# A nanobody against the ABC transporter protein NatA

The starting design is a nanobody (VHH) that meets its target with all three CDR loops and part of its framework. The target is the ABC transporter ATP-binding protein NatA from Jeotgalibaca dankookensis, or possibly one domain of it.

Target sequence: MRLKEGTPMFKIEGLSFQFDHEEIIQDLNFTMKSGTLACVIAPNGTGKTTLFRLIANRLKKNVGQIVIDGYDSHERVVFNSRLFFMEDAQRLTESFSALENLEVIKELWESTVDINEVVQLLQMESFQHKKVKKMSLGMRQKVLIAAAIVSDAQLLIFDEPLNALDLKNITLINALFLSLKKQGKMILLSSHNIYDLLEVTDNLYFLYQGKMRAVPNQLETIKAHYFELFN

Starting nanobody: QVQLQESGGGVVGPGGSLRLACAFSGRISSRIIPAWFRQTPGEERDFVAAIYKREGRTSYGDFVEGRFTITRDNAKNTVNLQMNFLKPEDTADYYCAAIVLTDGSEIYEYWGQGTQVTVSS

Co-folded model of the target and the binder:
Amino acid sequence: MRLKEGTPMFKIEGLSFQFDHEEIIQDLNFTMKSGTLACVIAPNGTGKTTLFRLIANRLKKNVGQIVIDGYDSHERVVFNSRLFFMEDAQRLTESFSALENLEVIKELWESTVDINEVVQLLQMESFQHKKVKKMSLGMRQKVLIAAAIVSDAQLLIFDEPLNALDLKNITLINALFLSLKKQGKMILLSSHNIYDLLEVTDNLYFLYQGKMRAVPNQLETIKAHYFELFN
Amino acid sequence: QVQLQESGGGVVGPGGSLRLACAFSGRISSRIIPAWFRQTPGEERDFVAAIYKREGRTSYGDFVEGRFTITRDNAKNTVNLQMNFLKPEDTADYYCAAIVLTDGSEIYEYWGQGTQVTVSS
Repeated sequence: MRLKEGTPMFKIEGLSFQFDHEEIIQDLNFTMKSGTLACVIAPNGTGKTTLFRLIANRLKKNVGQIVIDGYDSHERVVFNSRLFFMEDAQRLTESFSALENLEVIKELWESTVDINEVVQLLQMESFQHKKVKKMSLGMRQKVLIAAAIVSDAQLLIFDEPLNALDLKNITLINALFLSLKKQGKMILLSSHNIYDLLEVTDNLYFLYQGKMRAVPNQLETIKAHYFELFN
Repeated sequence: QVQLQESGGGVVGPGGSLRLACAFSGRISSRIIPAWFRQTPGEERDFVAAIYKREGRTSYGDFVEGRFTITRDNAKNTVNLQMNFLKPEDTADYYCAAIVLTDGSEIYEYWGQGTQVTVSS
């Protein structure tokens, strides 16, 4: 299916979800065009991870529609082949090396991405043969980002992807996010620290009362609205 | 929901050969990567081999040094590990594992109960 000019590549319409009779997501609407990065900001416990799990078909929504490239989320195999979401680095196979984990991802997503190029882009040469269980948290985070790139998925979802990284690696990964956007990828991520992501973020949202609320990507406006909504 | 059963372990002299088999059963509804691991007492599990959907693509742990070969029989839902030129340090419990991608794009690991290989001098 070809997208027409102005048609969103990724769309959520009227999404609702409750857990233990508490409504976590309430008539949420959201869209992304190809080649964009959207950042979701909210305090912990407001439903960011729940939203990502709903998008990835790991939680059953009560109502609503989620579509990638014209495929509805009910078409689970073709829909989920177009996204990558690994909730945290602890979901990696710990007895495998970094390189072996990337081979698993390449196989499971039927990707043609050159793993050696990704290793070079993320500067992983020195630890690519190290078992994940012996890696620092920052090394594991790089493996997770590498896995997302290796998947070749159209929608890359990250929950706090810059957490546990030093400034050198944050700069490296932001440059990679810019490159992925130029390739037409959609990047949907959460963060509680906007400073690290300001220059790469196209669209910024607060997750508030179960809805996405768009915010201008200007630091003082972001601060003012955050204080107004969450203080 | 994937069940794994190993067989073929035993006792062999140095330089000998053994062939391990792993039978897969249960719900095999998603993409799956079979693998072998081994564990000696007091040590963590160590990667031995994995075989990917494309039959020419395999991965081996460094200690294998060309001595082991992993193969897959899709018709029988089995994965085999041919072990040649066995050394006393290959003595371990050998575990079959499956890495499975679910319909929600989650990765799960399933493990068999293990089969003992003893290489005695």

Numbering is sequential along each chain, with no antibody scheme. All structures here are computed, and every verdict on binding rests on a predicted score for the interface rather than a measurement.

The nanobody's CDR1 and CDR2 lie along a target helix, with I33 against V104, E107 and L108, and R57 pairing with E103 and E107. Its CDR3 reaches target R58, N80, L108 and W109. In the framework, F37 covers target F96, while E44 and D46 form salt bridges to target K133 and K131. Each new design is made from the incumbent, the best so far, and compared with it.

## CDR2 and CDR3 around the target helix

Design 1 combines K53P in CDR2 with S105Y in CDR3. The lysine makes a backbone hydrogen bond to target E107 and a salt bridge to E110; the serine hydrogen-bonds to target R58 and N80 and touches W109. Predicted affinity rises sharply, and this design becomes the incumbent. The proline rests on target E107, the tyrosine lies against N80, S81 and W109, and the binder's R54 gains contacts with target K106 and E107. The ring may fill space that serine leaves empty, and proline may steady CDR2, but their shares cannot be separated.

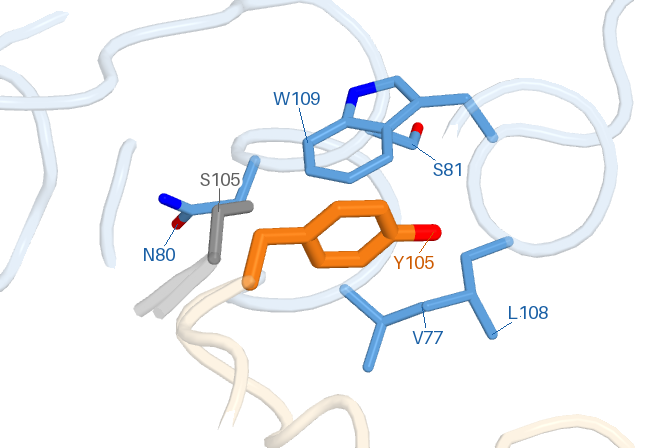
S105Y beside target N80, S81 and W109, with the old side chain gray, the new one orange and target residues blue. Throughout, dashed lines are the polar contacts of just the one model drawn; only those that persist from model to model count as bonds in the text.

Design 2 carries Y52N, P53A, D103L and Y105L. Beforehand, Y52 lies on target E103 and E107, P53 on E107, and Y105 on N80, S81 and W109, while D103 only grazes R76, V77 and N80. This design is far inferior by the score. The asparagine hydrogen-bonds to target E107 but misses E103, and the alanine has no lasting contact. L103 reaches target R76, and L105 trades S81 for A56 and L83. The added leucine contacts apparently cannot make up for removing two aromatic rings and the proline.

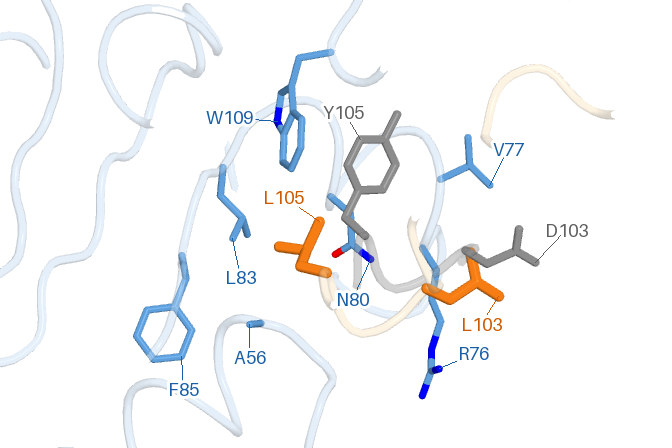
Y105L and D103L near target A56, R76, N80, L83 and W109.

Design 3 pairs R54Y with I107D. The arginine hydrogen-bonds to the target backbone at K106 and E107, forms a salt bridge with E107 and touches E110; the isoleucine rests on target L108. Predicted affinity falls steeply. No reliable pose emerges, so new contacts are unknown. Either removing a positive charge beside glutamates or placing a carboxylate beside leucine could be responsible.

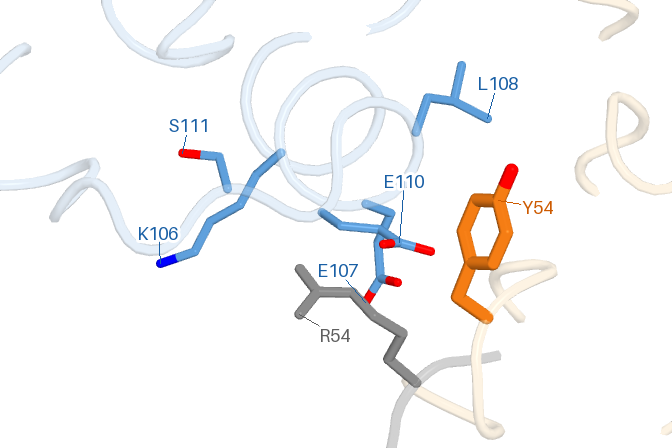
R54Y near target K106, E107 and E110.

In design 4, Y105F removes the hydroxyl from the ring against target N80, S81 and W109, and I107N replaces the side chain touching target L108. The pair is predicted to impair binding severely. Again the model cannot place the nanobody with confidence. Since this design and the previous one both make binder position 107 polar, that change is the stronger suspect, though a role for the hydroxyl remains possible.

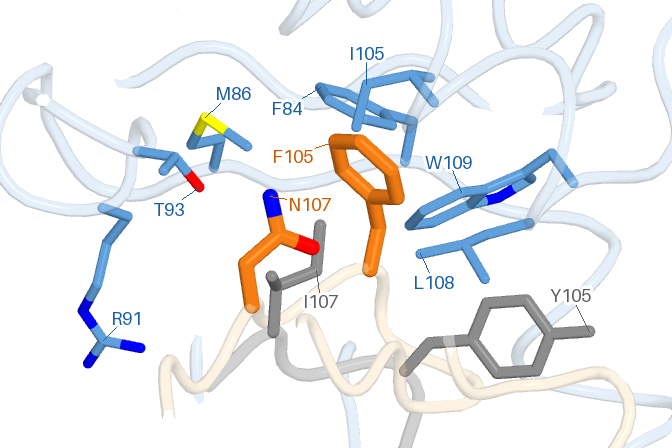
Y105F and I107N laid onto the earlier design's pose, near target M86, I105, L108 and W109.

Design 5 makes Y52H, at the ring covering target E103 and E107, and I107L, at the contact with target L108. It is inferior by the score. Histidine retains only target E107, and leucine turns to target M86 and V104. Shape may therefore matter as well as hydrophobicity at binder position 107, although the smaller ring at 52 could explain the loss too.

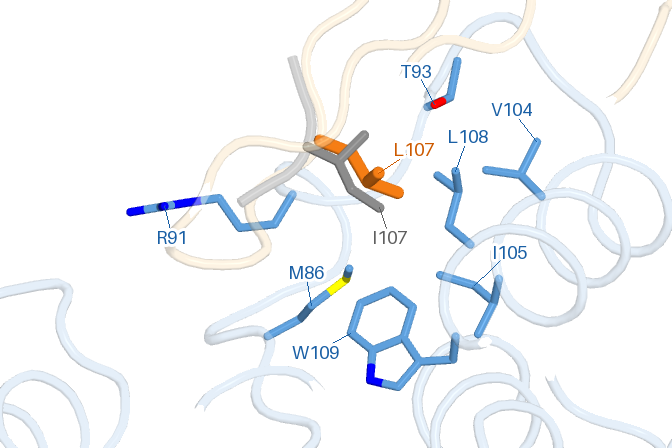
I107L among target M86, V104 and L108.

## The CDR3 tip by target N57, R76 and N80

Design 6 joins Y52P to G104Y. The old tyrosine spans target E103 and E107, and the glycine makes a backbone hydrogen bond to target N80. Predicted affinity falls. Y104 keeps that bond and adds target N57 and R76, so there seems to be room for a side chain. Proline, like asparagine and histidine before it, loses target E103, making position 52 the likelier source of the decline.

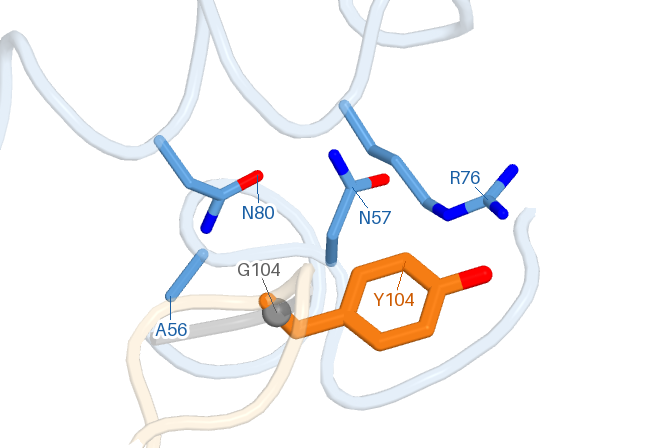
G104Y beside target N57, R76 and N80.

Design 7 tests P53K and G104E, replacing the proline on target E107 and the glycine bonded to target N80. Together they are predicted to diminish binding. The glutamate keeps the backbone bond, touches target N57 and forms a salt bridge with R76. The lysine bonds to target E107 through its backbone but does not recover its original pairing with E110. Losing proline's rigidity may outweigh the new salt bridge.

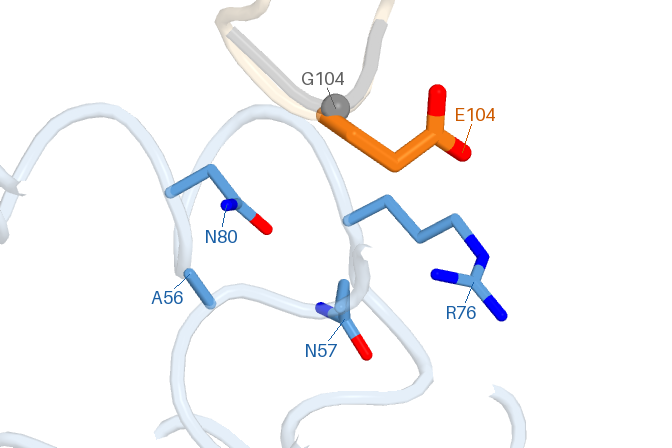
G104E beside target N57, R76 and N80.

Design 8 introduces I99L, where isoleucine touches target F96, and G104Q, at the backbone bond to target N80. Predicted affinity is essentially unchanged. Leucine adds target V104, and glutamine adds N57 while preserving the bond. Both appear tolerated, and the extra contacts bring no evident benefit.

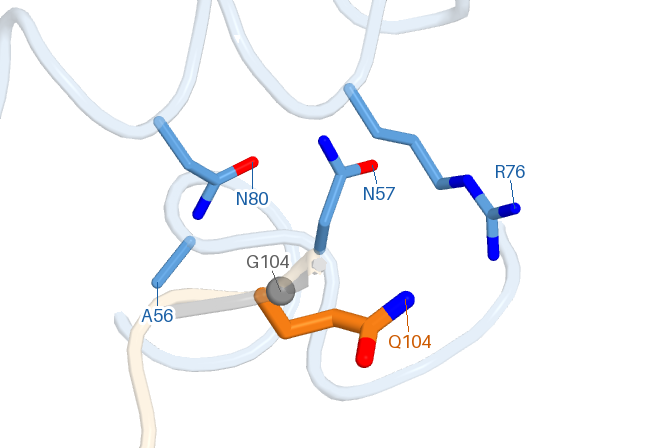
G104Q beside target N57 and N80.

## The aromatic patches and the flanking loops

Design 9 enlarges two side chains with A35Y and Y105W. The alanine only brushes target F96; the tyrosine lies on target N80, S81 and W109. By the score, it is about level with the incumbent. Tryptophan keeps all three neighbors, which suggests that another large aromatic suits this site. Y35 reaches target F96, but the binder's F37 loses it, so one contact may simply replace another.

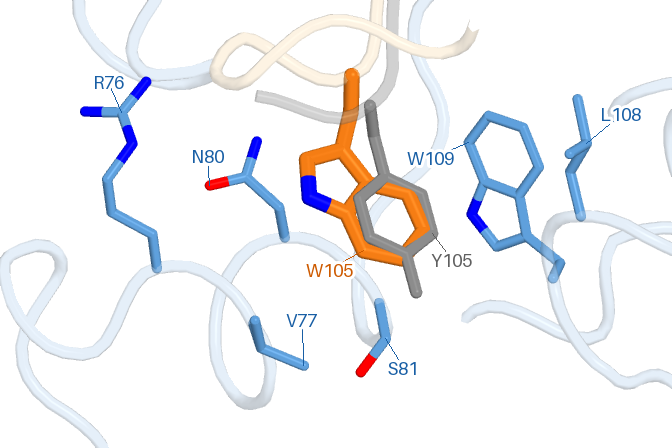
Y105W against target N80, S81 and W109.

Design 10 combines Y52N and Y105M, removing the rings on target E103 and E107 and on target N80, S81 and W109. It is predicted to diminish binding greatly. Asparagine again bonds to target E107 without reaching E103, and methionine keeps N80 and W109 but loses S81. As in design 2, giving up both rings appears costly, though neither loss is tested alone.

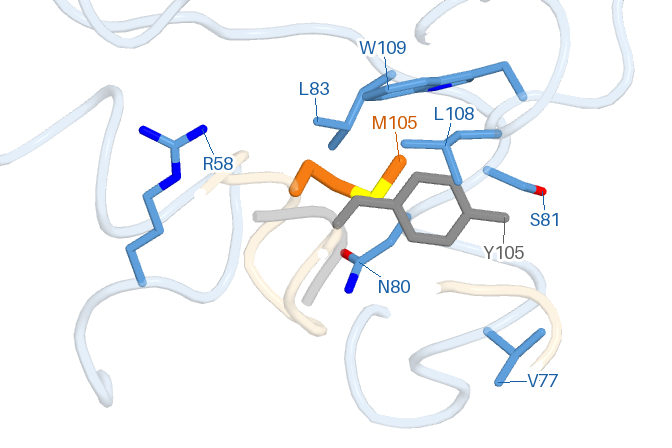
Y105M near target R58, N80, S81 and W109.

Design 11 carries I33V, R54E, D103S and I107L. I33 touches target V104, E107 and L108; R54 engages K106, E107 and E110; D103 skims R76, V77 and N80; and I107 rests on L108. Predicted affinity declines. Serine gains a hydrogen bond to target R76, but valine loses E107 and leucine makes only glancing contacts. E54 now sits close to the like charge of target E107, and this repulsion is a plausible contributor.

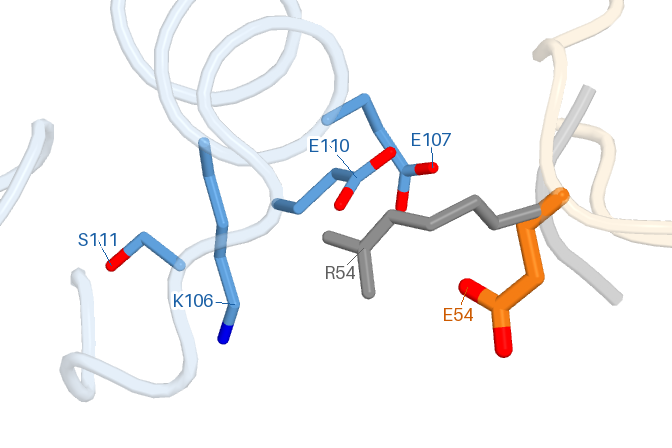
R54E near target K106, E107 and E110.

Design 12 pairs G104N, at the backbone bond to target N80, with E109F, where glutamate touches target T93. It is predicted to improve binding and becomes the incumbent. Asparagine keeps the bond and adds another to the backbone of target N57. Phenylalanine covers target T93 and F96, and the binder's F47 and I99 gain target F96 and V104, respectively. A fuller hydrophobic cluster, the new hydrogen bond or both may compensate for a lost salt bridge between binder E106 and target R91.

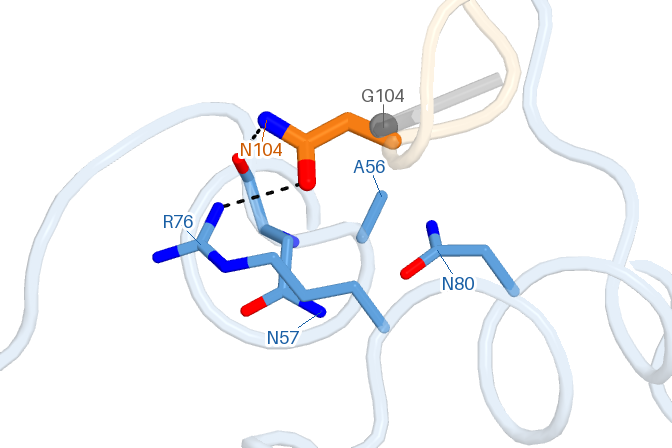
G104N beside target N57, R76 and N80.

Design 13 alters that cluster with I99F and F109Y. The isoleucine touches target F96 and V104, and the phenylalanine target T93 and F96. The result is inferior by the score. F99 extends to target T93, while Y109 keeps T93 but loses F96. Crowding by two enlarged side chains is one possible cause.

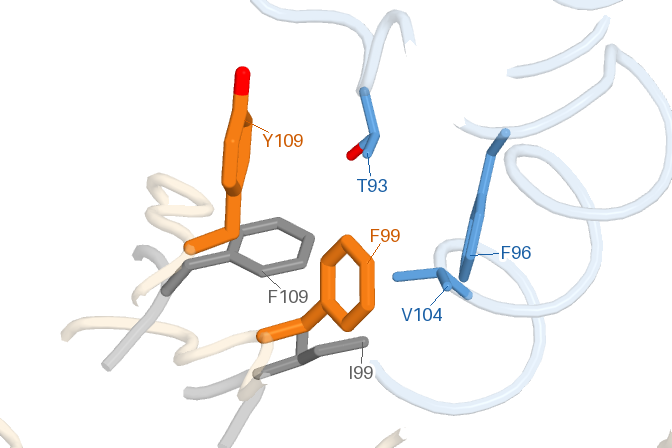
I99F and F109Y around target T93, F96 and V104.

Design 14 makes I28V, I32T and I33V in CDR1 and E55Q in CDR2. Of the old residues, only I33 has lasting contacts, with target V104, E107 and L108. The set is predicted to boost binding, and all four substitutions pass into the incumbent. V28 stays clear of the target, T32 grazes L108, and V33 keeps E107 and L108. Q55 hydrogen-bonds to target E107 and the backbone of E103, and leans on K106. Replacing a negative charge with an amide beside this acidic helix is the likeliest explanation, although no variant isolates it.

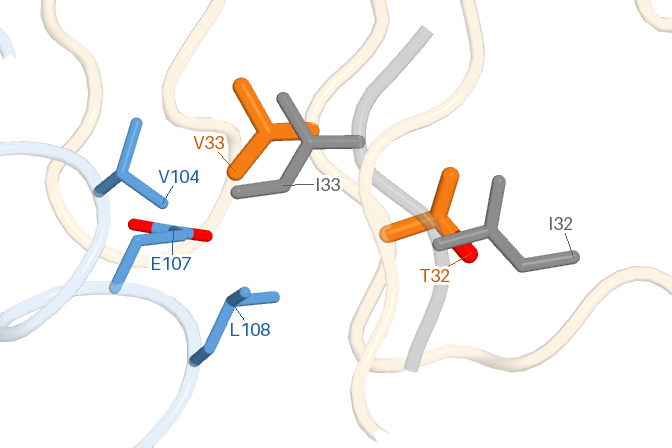
I33V and I32T near target V104, E107 and L108.

Design 15 applies D103E and N104G. In the incumbent, the aspartate touches target R76 and V77, and the asparagine hydrogen-bonds to target N57, R76 and N80. Predicted affinity holds about steady, and the incumbent stays. Glutamate forms a salt bridge with target R76, and glycine bonds through its backbone to R58. These may offset the lost bonds, or the asparagine may have contributed little.

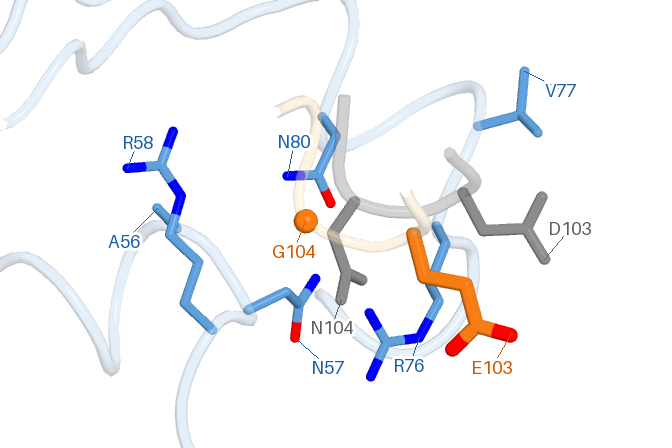
N104G and D103E near target N57, R58, R76 and N80.

## The assembled interface

Design 14 is the best overall, far superior to the start by the score and with a confidently predicted interface. It carries I28V, I32T, I33V, K53P, E55Q, G104N, S105Y and E109F.

Final nanobody: QVQLQESGGGVVGPGGSLRLACAFSGRVSSRTVPAWFRQTPGEERDFVAAIYPRQGRTSYGDFVEGRFTITRDNAKNTVNLQMNFLKPEDTADYYCAAIVLTDNYEIYFYWGQGTQVTVSS

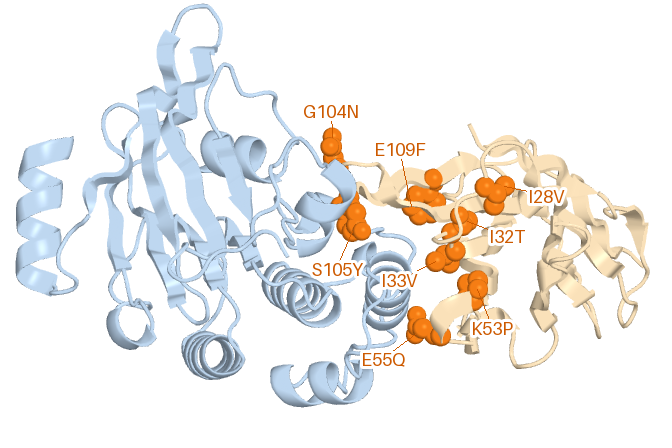
The final complex, with the target pale blue, the binder pale orange and side chains that differ from the start as orange spheres.

Because substitutions always come in groups, preferences at single positions remain inferences. Along the target's acidic E103, E107 and E110, the predictions favor the binder's Y52, a rigid P53, a positive R54 and a neutral, hydrogen-bonding Q55. Against target N80, S81 and W109, they favor tyrosine or tryptophan at binder position 105. Around target T93, F96 and V104, they favor an aliphatic residue at binder position 99 and phenylalanine at 109, although that ring touches only T93 in the final model. Binder positions 103 and 104 appear more permissive. The framework salt bridges to target K131 and K133 persist, but their contribution is untested.

The predictions disfavor shrinking the binder's Y52, placing an acid at 54, or enlarging 99 and 109 together. They also favor keeping the binder's I107, even though its contact with target L108 is absent from the final model: designs with leucine there score lower, and those with a polar residue have no dependable pose.